An exposed phenylalanine, set on a strand among mostly polar and charged residues, marks the binding site on this target, a bacterial replication protein (possibly a single domain of it). The binder is a nanobody, numbered sequentially along its chain, as is the target. All structures and binding effects described here, however plausible, are computed rather than measured.

Target sequence: MLYKLMRESDKDNGQSIPIVQGTPDDFKKWLGAPKNYAYKDLKKSVLIRSIEEINMKIDDMDLELFQAKRGRQVVQVEIHNNFARRSSTKDL

Starting nanobody: EVQLVESGGGLVQAGGSLRLFCAASGFTSSVASSAWLRQAPGKRREWVALIFDNGSPLYADSVKDRFTISRDNAKNTVSLQMNSLKPEDTAIYFCARRDNPFSMLWGQGTQVTVSS

In silico complex, binder last:
Amino acid sequence: MLYKLMRESDKDNGQSIPIVQGTPDDFKKWLGAPKNYAYKDLKKSVLIRSIEEINMKIDDMDLELFQAKRGRQVVQVEIHNNFARRSSTKDL
Amino acid sequence: EVQLVESGGGLVQAGGSLRLFCAASGFTSSVASSAWLRQAPGKRREWVALIFDNGSPLYADSVKDRFTISRDNAKNTVSLQMNSLKPEDTAIYFCARRDNPFSMLWGQGTQVTVSS
């Protein structure tokens, strides 16, 4: 599920970095979680596990999760693909 | 058209400071998450700092407490204050800004060189 969202966002190889950004409720909708599912549990059970699996198995993705809070509540989540542009091992 | 232009790079002695600037134009929203990334010769591009829509900053462990990201929404600029610079901070620094929920755009970069 997360893999498909990230792959679909990777539509421009020029001056862009693919991300998936939304609220915790957006992520519940996209990932098919129940509406009453706590974001903490979605993150631990689904997001982090999916990111770890993708980073281990997919050689052209390097995902990292960032989140913004208001107080203790997560209000924005961004997952960035640091590998979306062609990586260079040569000196710049 | 959408553009990001970095400036403020240069040569500095270890222990010194630099302030980088990123000017954004053509974006439909004046408020979006922005980031600084860097790439040193022969290394992968790495995330340095991020500032969210609400102004909350995040930093890579390697720069925490030395670098400060800030944003001026009225001027459509993001800056990176870099203090206590080390030779390992030498890299091309890129700014990036969210264009839509599925894309950040990044600029051409500015060179920072820290001599020992």

That phenylalanine, target Phe66, meets binder Trp47, Leu50, Phe52 and Leu58, while target Glu78 pairs with binder Ser33 and Arg98. CDR3 and the adjoining framework run along target residues 15 to 21, making backbone hydrogen bonds. Each variant is compared with the reference, the best design so far, which is initially the starting nanobody.

## Variant 1: positions 56, 101 and 102

Arginine stands in place of Ser56, and tyrosine in place of both Pro101 and Phe102. Predicted affinity worsens sharply. In the reference, Ser56 of CDR2 grazes target Lys69, while the two CDR3 residues bond to the backbone of target Gln21 and Ile19. The variant cannot be placed reliably, and no single swap can be blamed.

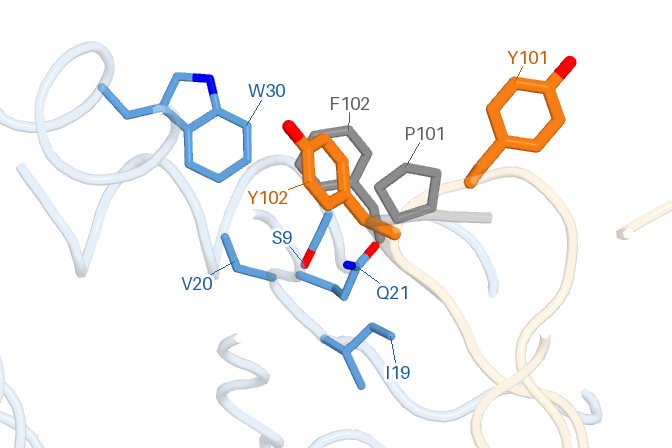
Tyrosine in place of Pro101 and Phe102, laid onto the reference pose, with old side chains gray, new ones orange and target Ser9, Ile19, Val20 and Gln21 blue. Throughout, dashed lines are the polar contacts of just the one model drawn; the text counts only contacts that most of the models share.

## Variant 2: position 104

Isoleucine in place of Met104 is predicted to destabilize the complex. This CDR3 methionine bonds to the backbone of target Ile17 and rests against target Ile19 and His80. No dependable structure emerges, but a branched side chain may fit less well there than a flexible one.

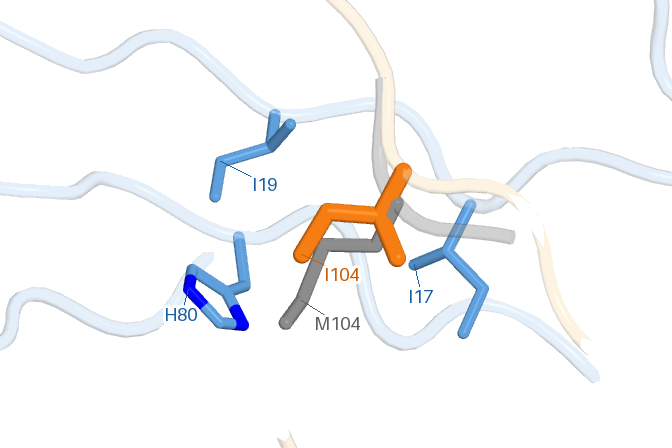
Isoleucine in place of Met104, with target Ile17, Ile19 and His80.

## Variant 3: position 52

Valine in place of Phe52 renders the modelled binder far less sticky toward the target. The CDR2 ring spans target Phe66, Gln67, Ala68, Gln76 and Glu78. Valine is probably too small to cover that surface, though its own placement is uncertain.

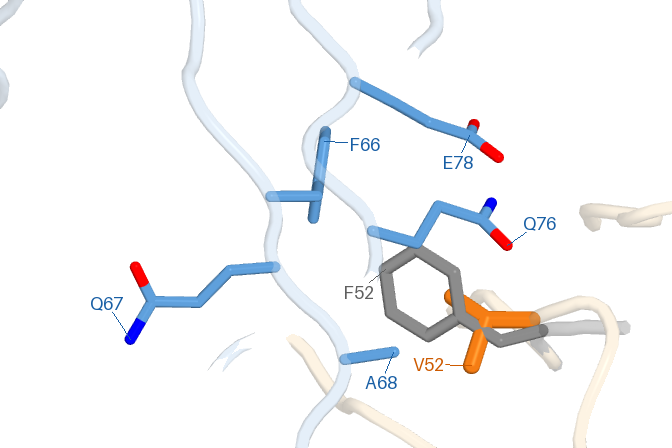
Valine in place of Phe52, with target Phe66, Ala68 and Glu78.

## Variant 4: positions 100 and 104

CDR3 carries isoleucine in place of Asn100 and histidine in place of Met104. Computed affinity worsens. Asn100 only brushes target Ile19, whereas Met104 lies firmly against it. Losing the pliable, nonpolar methionine may be the cost, but the swaps come together and the new contacts are unresolved.

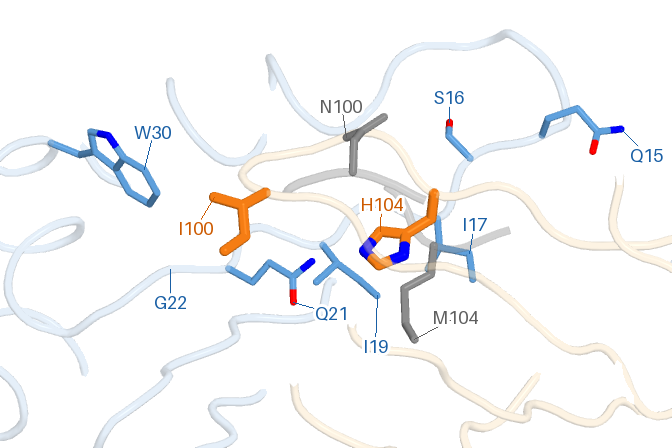
Isoleucine in place of Asn100 and histidine in place of Met104, with target Ile17, Ile19 and Gln21.

## Variant 5: position 50

Proline in place of Leu50 destabilizes the modelled complex. The leucine gives target Phe66 a nonpolar partner at the start of CDR2. Proline may shorten that reach or distort the binder's strand, though there is no trustworthy pose to show either.

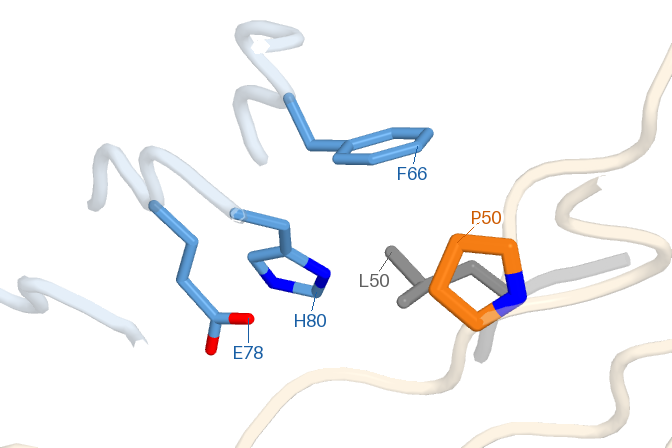
Proline in place of Leu50, with target Phe66, Glu78 and His80.

## Variant 6: position 101

Threonine in place of Pro101 is expected to make the binder less sticky. Pro101 meets target Gln21 through a backbone hydrogen bond, which threonine could in principle keep. With the variant's pose unsettled, the contacts do not explain the loss.

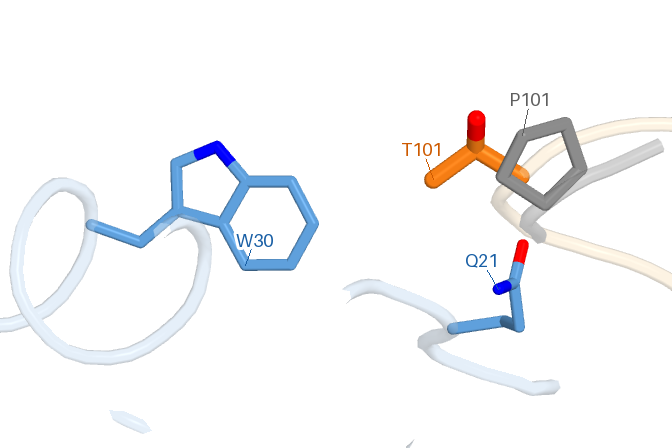
Threonine in place of Pro101, with target Gln21 and Trp30.

## Variant 7: positions 50 and 53

CDR2 carries glutamine in place of Leu50 and asparagine in place of Asp53. Predicted affinity falls steeply. Asp53 hydrogen-bonds to target Gln76 but lies near the like charge of target Glu78. Any relief from neutralizing it may be outweighed by a polar glutamine beside target Phe66, although the swaps are not separated and the new geometry is unreliable.

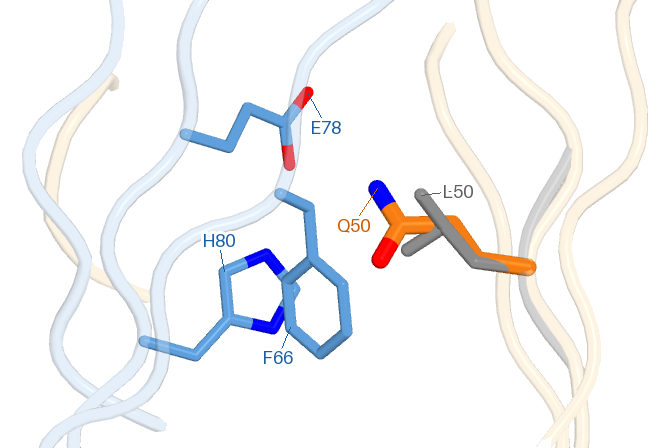
Glutamine in place of Leu50, laid onto the reference pose, with target Phe66, Glu78 and His80.

## Variant 8: positions 102 and 103

Glutamine in place of Phe102, with phenylalanine in place of Ser103, leaves the predicted stability of the complex about unchanged. Position 102 keeps its backbone bond to target Ile19 but gives up contact with target Ser9 and Val20. The new ring at 103 settles against target Lys11 and Ser16, where serine made little contact. Binder Trp106 also reaches target Ser16, while Pro101 loses its bond to target Gln21. Gains and losses seem to cancel, and neither swap is kept.

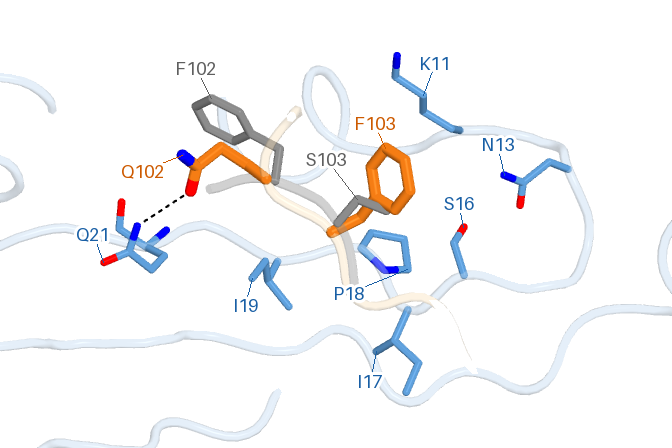
Glutamine in place of Phe102 and phenylalanine in place of Ser103, with target Lys11, Ser16 and Ile19.

## Variant 9: position 52

Tryptophan in place of Phe52 makes the binder less sticky in the prediction. No convincing pose results, but the larger ring may sit poorly between target Phe66 and Gln76. Together with the valine result, this suggests a narrow size preference.

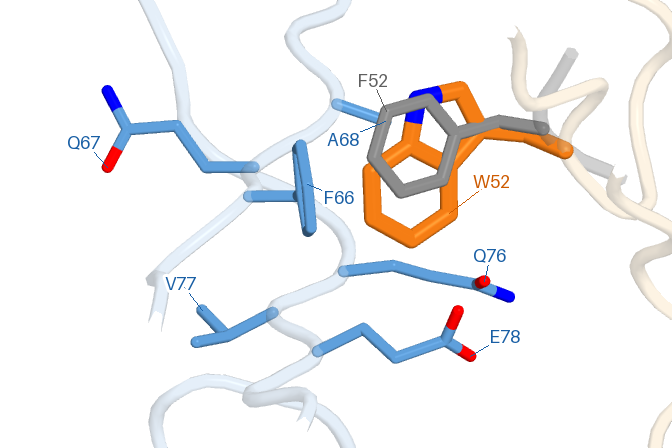
Tryptophan in place of Phe52, with target Phe66, Gln76 and Val77.

## Variant 10: positions 57 and 101

Isoleucine stands in place of Pro57 and arginine in place of Pro101. Predicted affinity improves. Arg101 retains the backbone bond to target Gln21 and adds a salt bridge to target Asp26. Position 57 has no lasting target contact before or after, but its neighbour Ser56 now meets target Ala68 and bonds to the backbone of target Lys69. Either the charge pair or a shift in CDR2 could be responsible, and both swaps enter the reference.

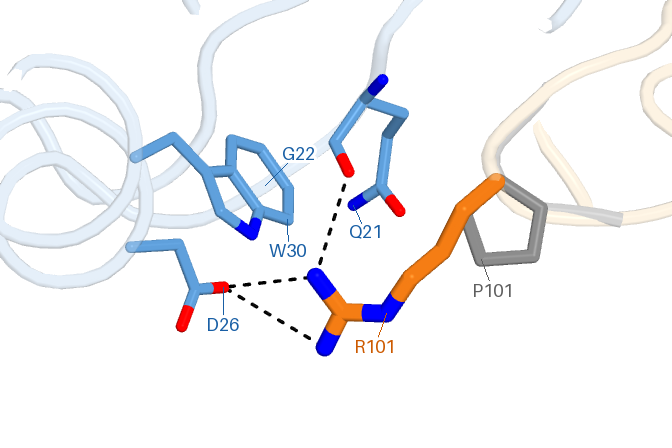
Arginine in place of Pro101, with target Gln21 and Asp26.

## Variant 11: position 96

Leucine in place of Ala96 leaves the modelled complex about as stable as before. At the base of CDR3, leucine lies against target Ile17, which alanine scarcely reaches. The added nonpolar contact brings no evident benefit, and alanine stays.

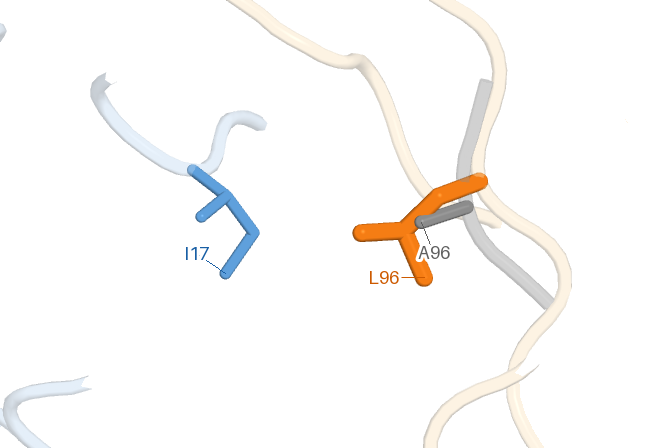
Leucine in place of Ala96, with target Ile17.

## Variant 12: positions 53, 56 and 100

Proline in place of Asp53, threonine in place of Ser56 and histidine in place of Asn100 render the modelled binder much less sticky. In the reference, Asp53 touches target Gln76, Ser56 engages target Ala68 and Lys69, and Asn100 skims target Ile19. Proline or threonine might disturb the CDR2 turn, but without a reliable pose the cause stays open.

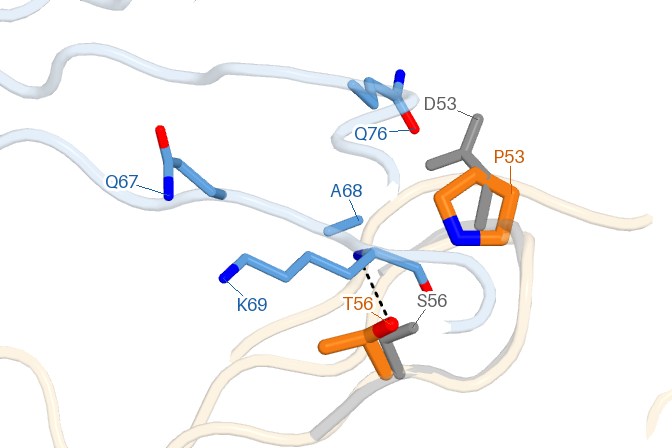
Proline in place of Asp53 and threonine in place of Ser56, with target Ala68, Lys69 and Gln76.

## Variant 13: positions 52 and 102

The binder carries tyrosine in place of Phe52 and proline in place of Phe102. Computed affinity worsens greatly. Tyrosine adds a hydroxyl to the ring beside target Phe66, and proline lacks the amide hydrogen that backbone pairing with target Ile19 may need. Either could matter, and the variant's contacts cannot be assigned.

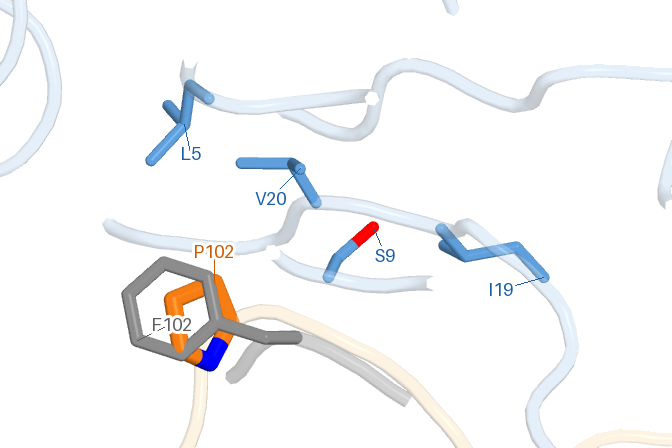
Proline in place of Phe102, with target Ser9, Ile19 and Val20.

## Variant 14: position 105

Valine in place of Leu105 leaves the computed stability of the complex essentially unchanged. Leucine leans on target Ser16, whereas valine only grazes target Gln15. This CDR3 side chain appears to contribute little, and the swap is not carried forward.

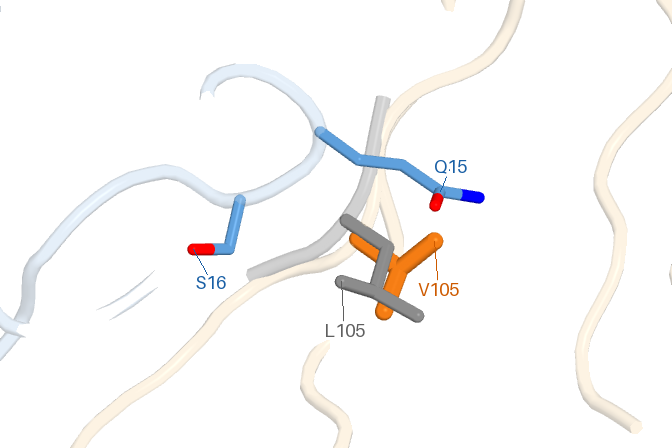
Valine in place of Leu105, with target Gln15 and Ser16.

## Variant 15: position 53

Tyrosine in place of Asp53 is predicted to make the binder far less sticky. The swap removes a negative charge near target Glu78 but puts a large ring where aspartate meets target Gln76. Crowding is a plausible cause, though no firm pose confirms it.

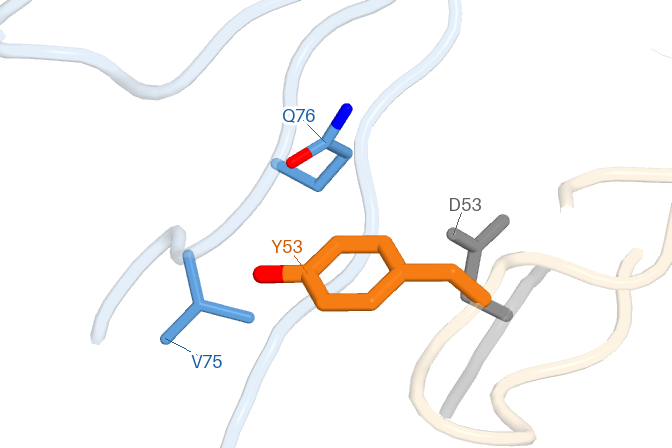
Tyrosine in place of Asp53, with target Val75 and Gln76.

## Variant 16: positions 58, 102 and 105

Asparagine stands in place of Leu58, aspartate in place of Phe102 and proline in place of Leu105. Predicted affinity improves. Asn58 still lies against target Phe66 and adds a hydrogen bond to the backbone of target Gln67. Asp102 keeps the backbone bond to target Ile19, trading contact with target Ser9 and Val20 for contact and a hydrogen bond with target Gln21. Pro105 only skims target Gln15 and Ser16.

Elsewhere, binder Arg98 and Arg101 lose their contacts with target Gln21, and Asp53 no longer lies close to target Glu78. The new hydrogen bonds may explain the gain, but no swap is isolated. All three join the reference.

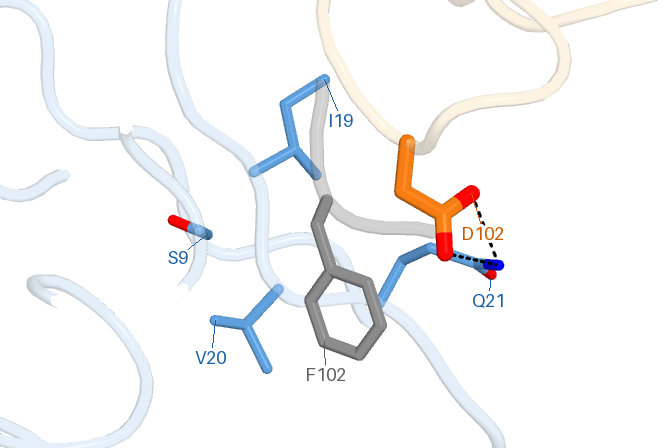
Aspartate in place of Phe102, with target Ile19, Val20 and Gln21.

## Variant 17: position 53

Alanine in place of Asp53 is predicted to stabilize the complex, and the swap is kept. Neither residue holds a steady target contact at this stage, and the close approach to target Glu78 is already gone, so local contacts do not explain the gain. Farther away, framework Arg45 gains a hydrogen bond to the backbone of target Asn82.

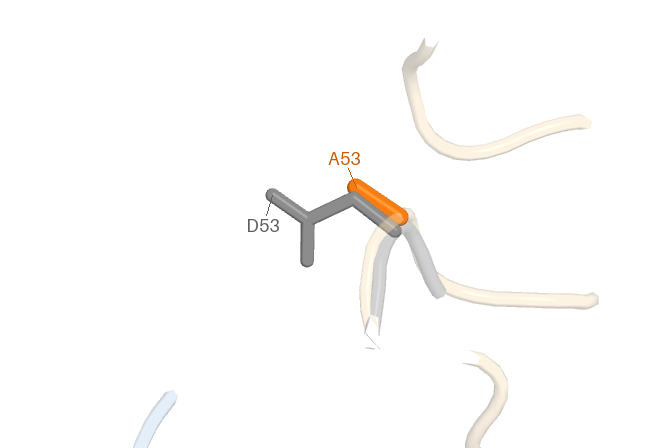
Alanine in place of Asp53, with no target residue near enough to be drawn.

## Variant 18: position 52

On the updated reference, tryptophan in place of Phe52 renders the modelled binder far less sticky. Tryptophan keeps the phenylalanine's partners, reaches target Val77 and bonds to the backbone of target Gln67, while binder Trp106 gains contact with target Gln15. However, binder Ser33 and Asp102 lose their hydrogen bonds to target Glu78 and Gln21, respectively, and Arg98 leaves target Ile19. The larger ring seems to gain locally by displacing the wider interface, and phenylalanine stays.

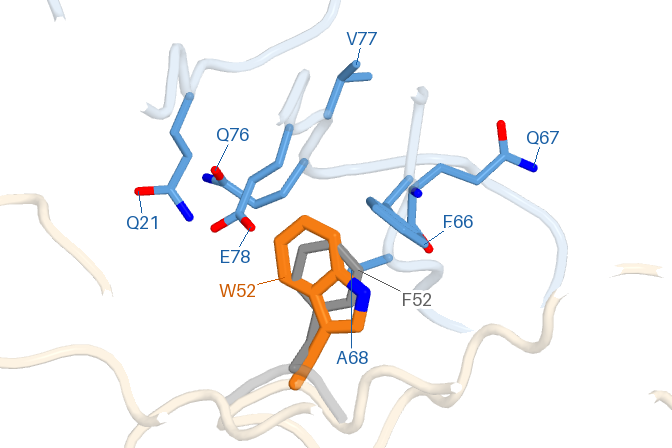
Tryptophan in place of Phe52, with target Phe66, Gln67, Val77 and Glu78.

## What the predictions favor

The best design overall is variant 17, which carries Ala53, Ile57, Asn58, Arg101, Asp102 and Pro105. Its predicted binding is far better than that of the starting nanobody, and its interface is modelled with moderate confidence.

Final nanobody: EVQLVESGGGLVQAGGSLRLFCAASGFTSSVASSAWLRQAPGKRREWVALIFANGSINYADSVKDRFTISRDNAKNTVSLQMNSLKPEDTAIYFCARRDNRDSMPWGQGTQVTVSS

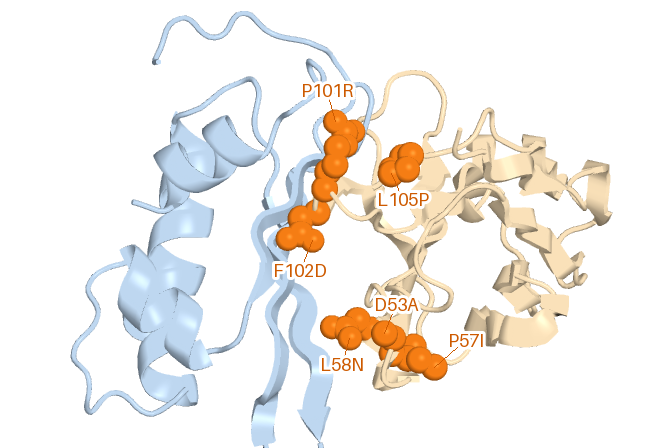
The whole final complex, with the target pale blue, the binder pale orange and side chains that differ from the start as orange spheres.

The predictions favor a binder that surrounds target Phe66 with Trp47, Leu50 and Phe52, where phenylalanine outperforms both valine and tryptophan. At the edge of this patch, Asn54, Ser56 and Asn58 offer hydrogen bonds to the target backbone, and small, neutral alanine is the best residue tried at 53. Binder Ser33 and Arg98 meet target Glu78, and Arg44 pairs with target Asp62, although no swap tests these positions.

Along target Ile17 and Ile19, flexible, nonpolar methionine is preferred at binder position 104. Arginine at 101 and aspartate at 102 belong to favorable combinations: the arginine finds an acidic partner (target Asp12 in the final model, Asp26 earlier), and the aspartate bonds to target Gln21. Binder positions 96 and 105 appear tolerant. The predictions disfavor resizing Phe52, replacing Leu50 or Met104, and placing a bulky ring at 53, and they do not reward new contacts that come at the expense of established ones.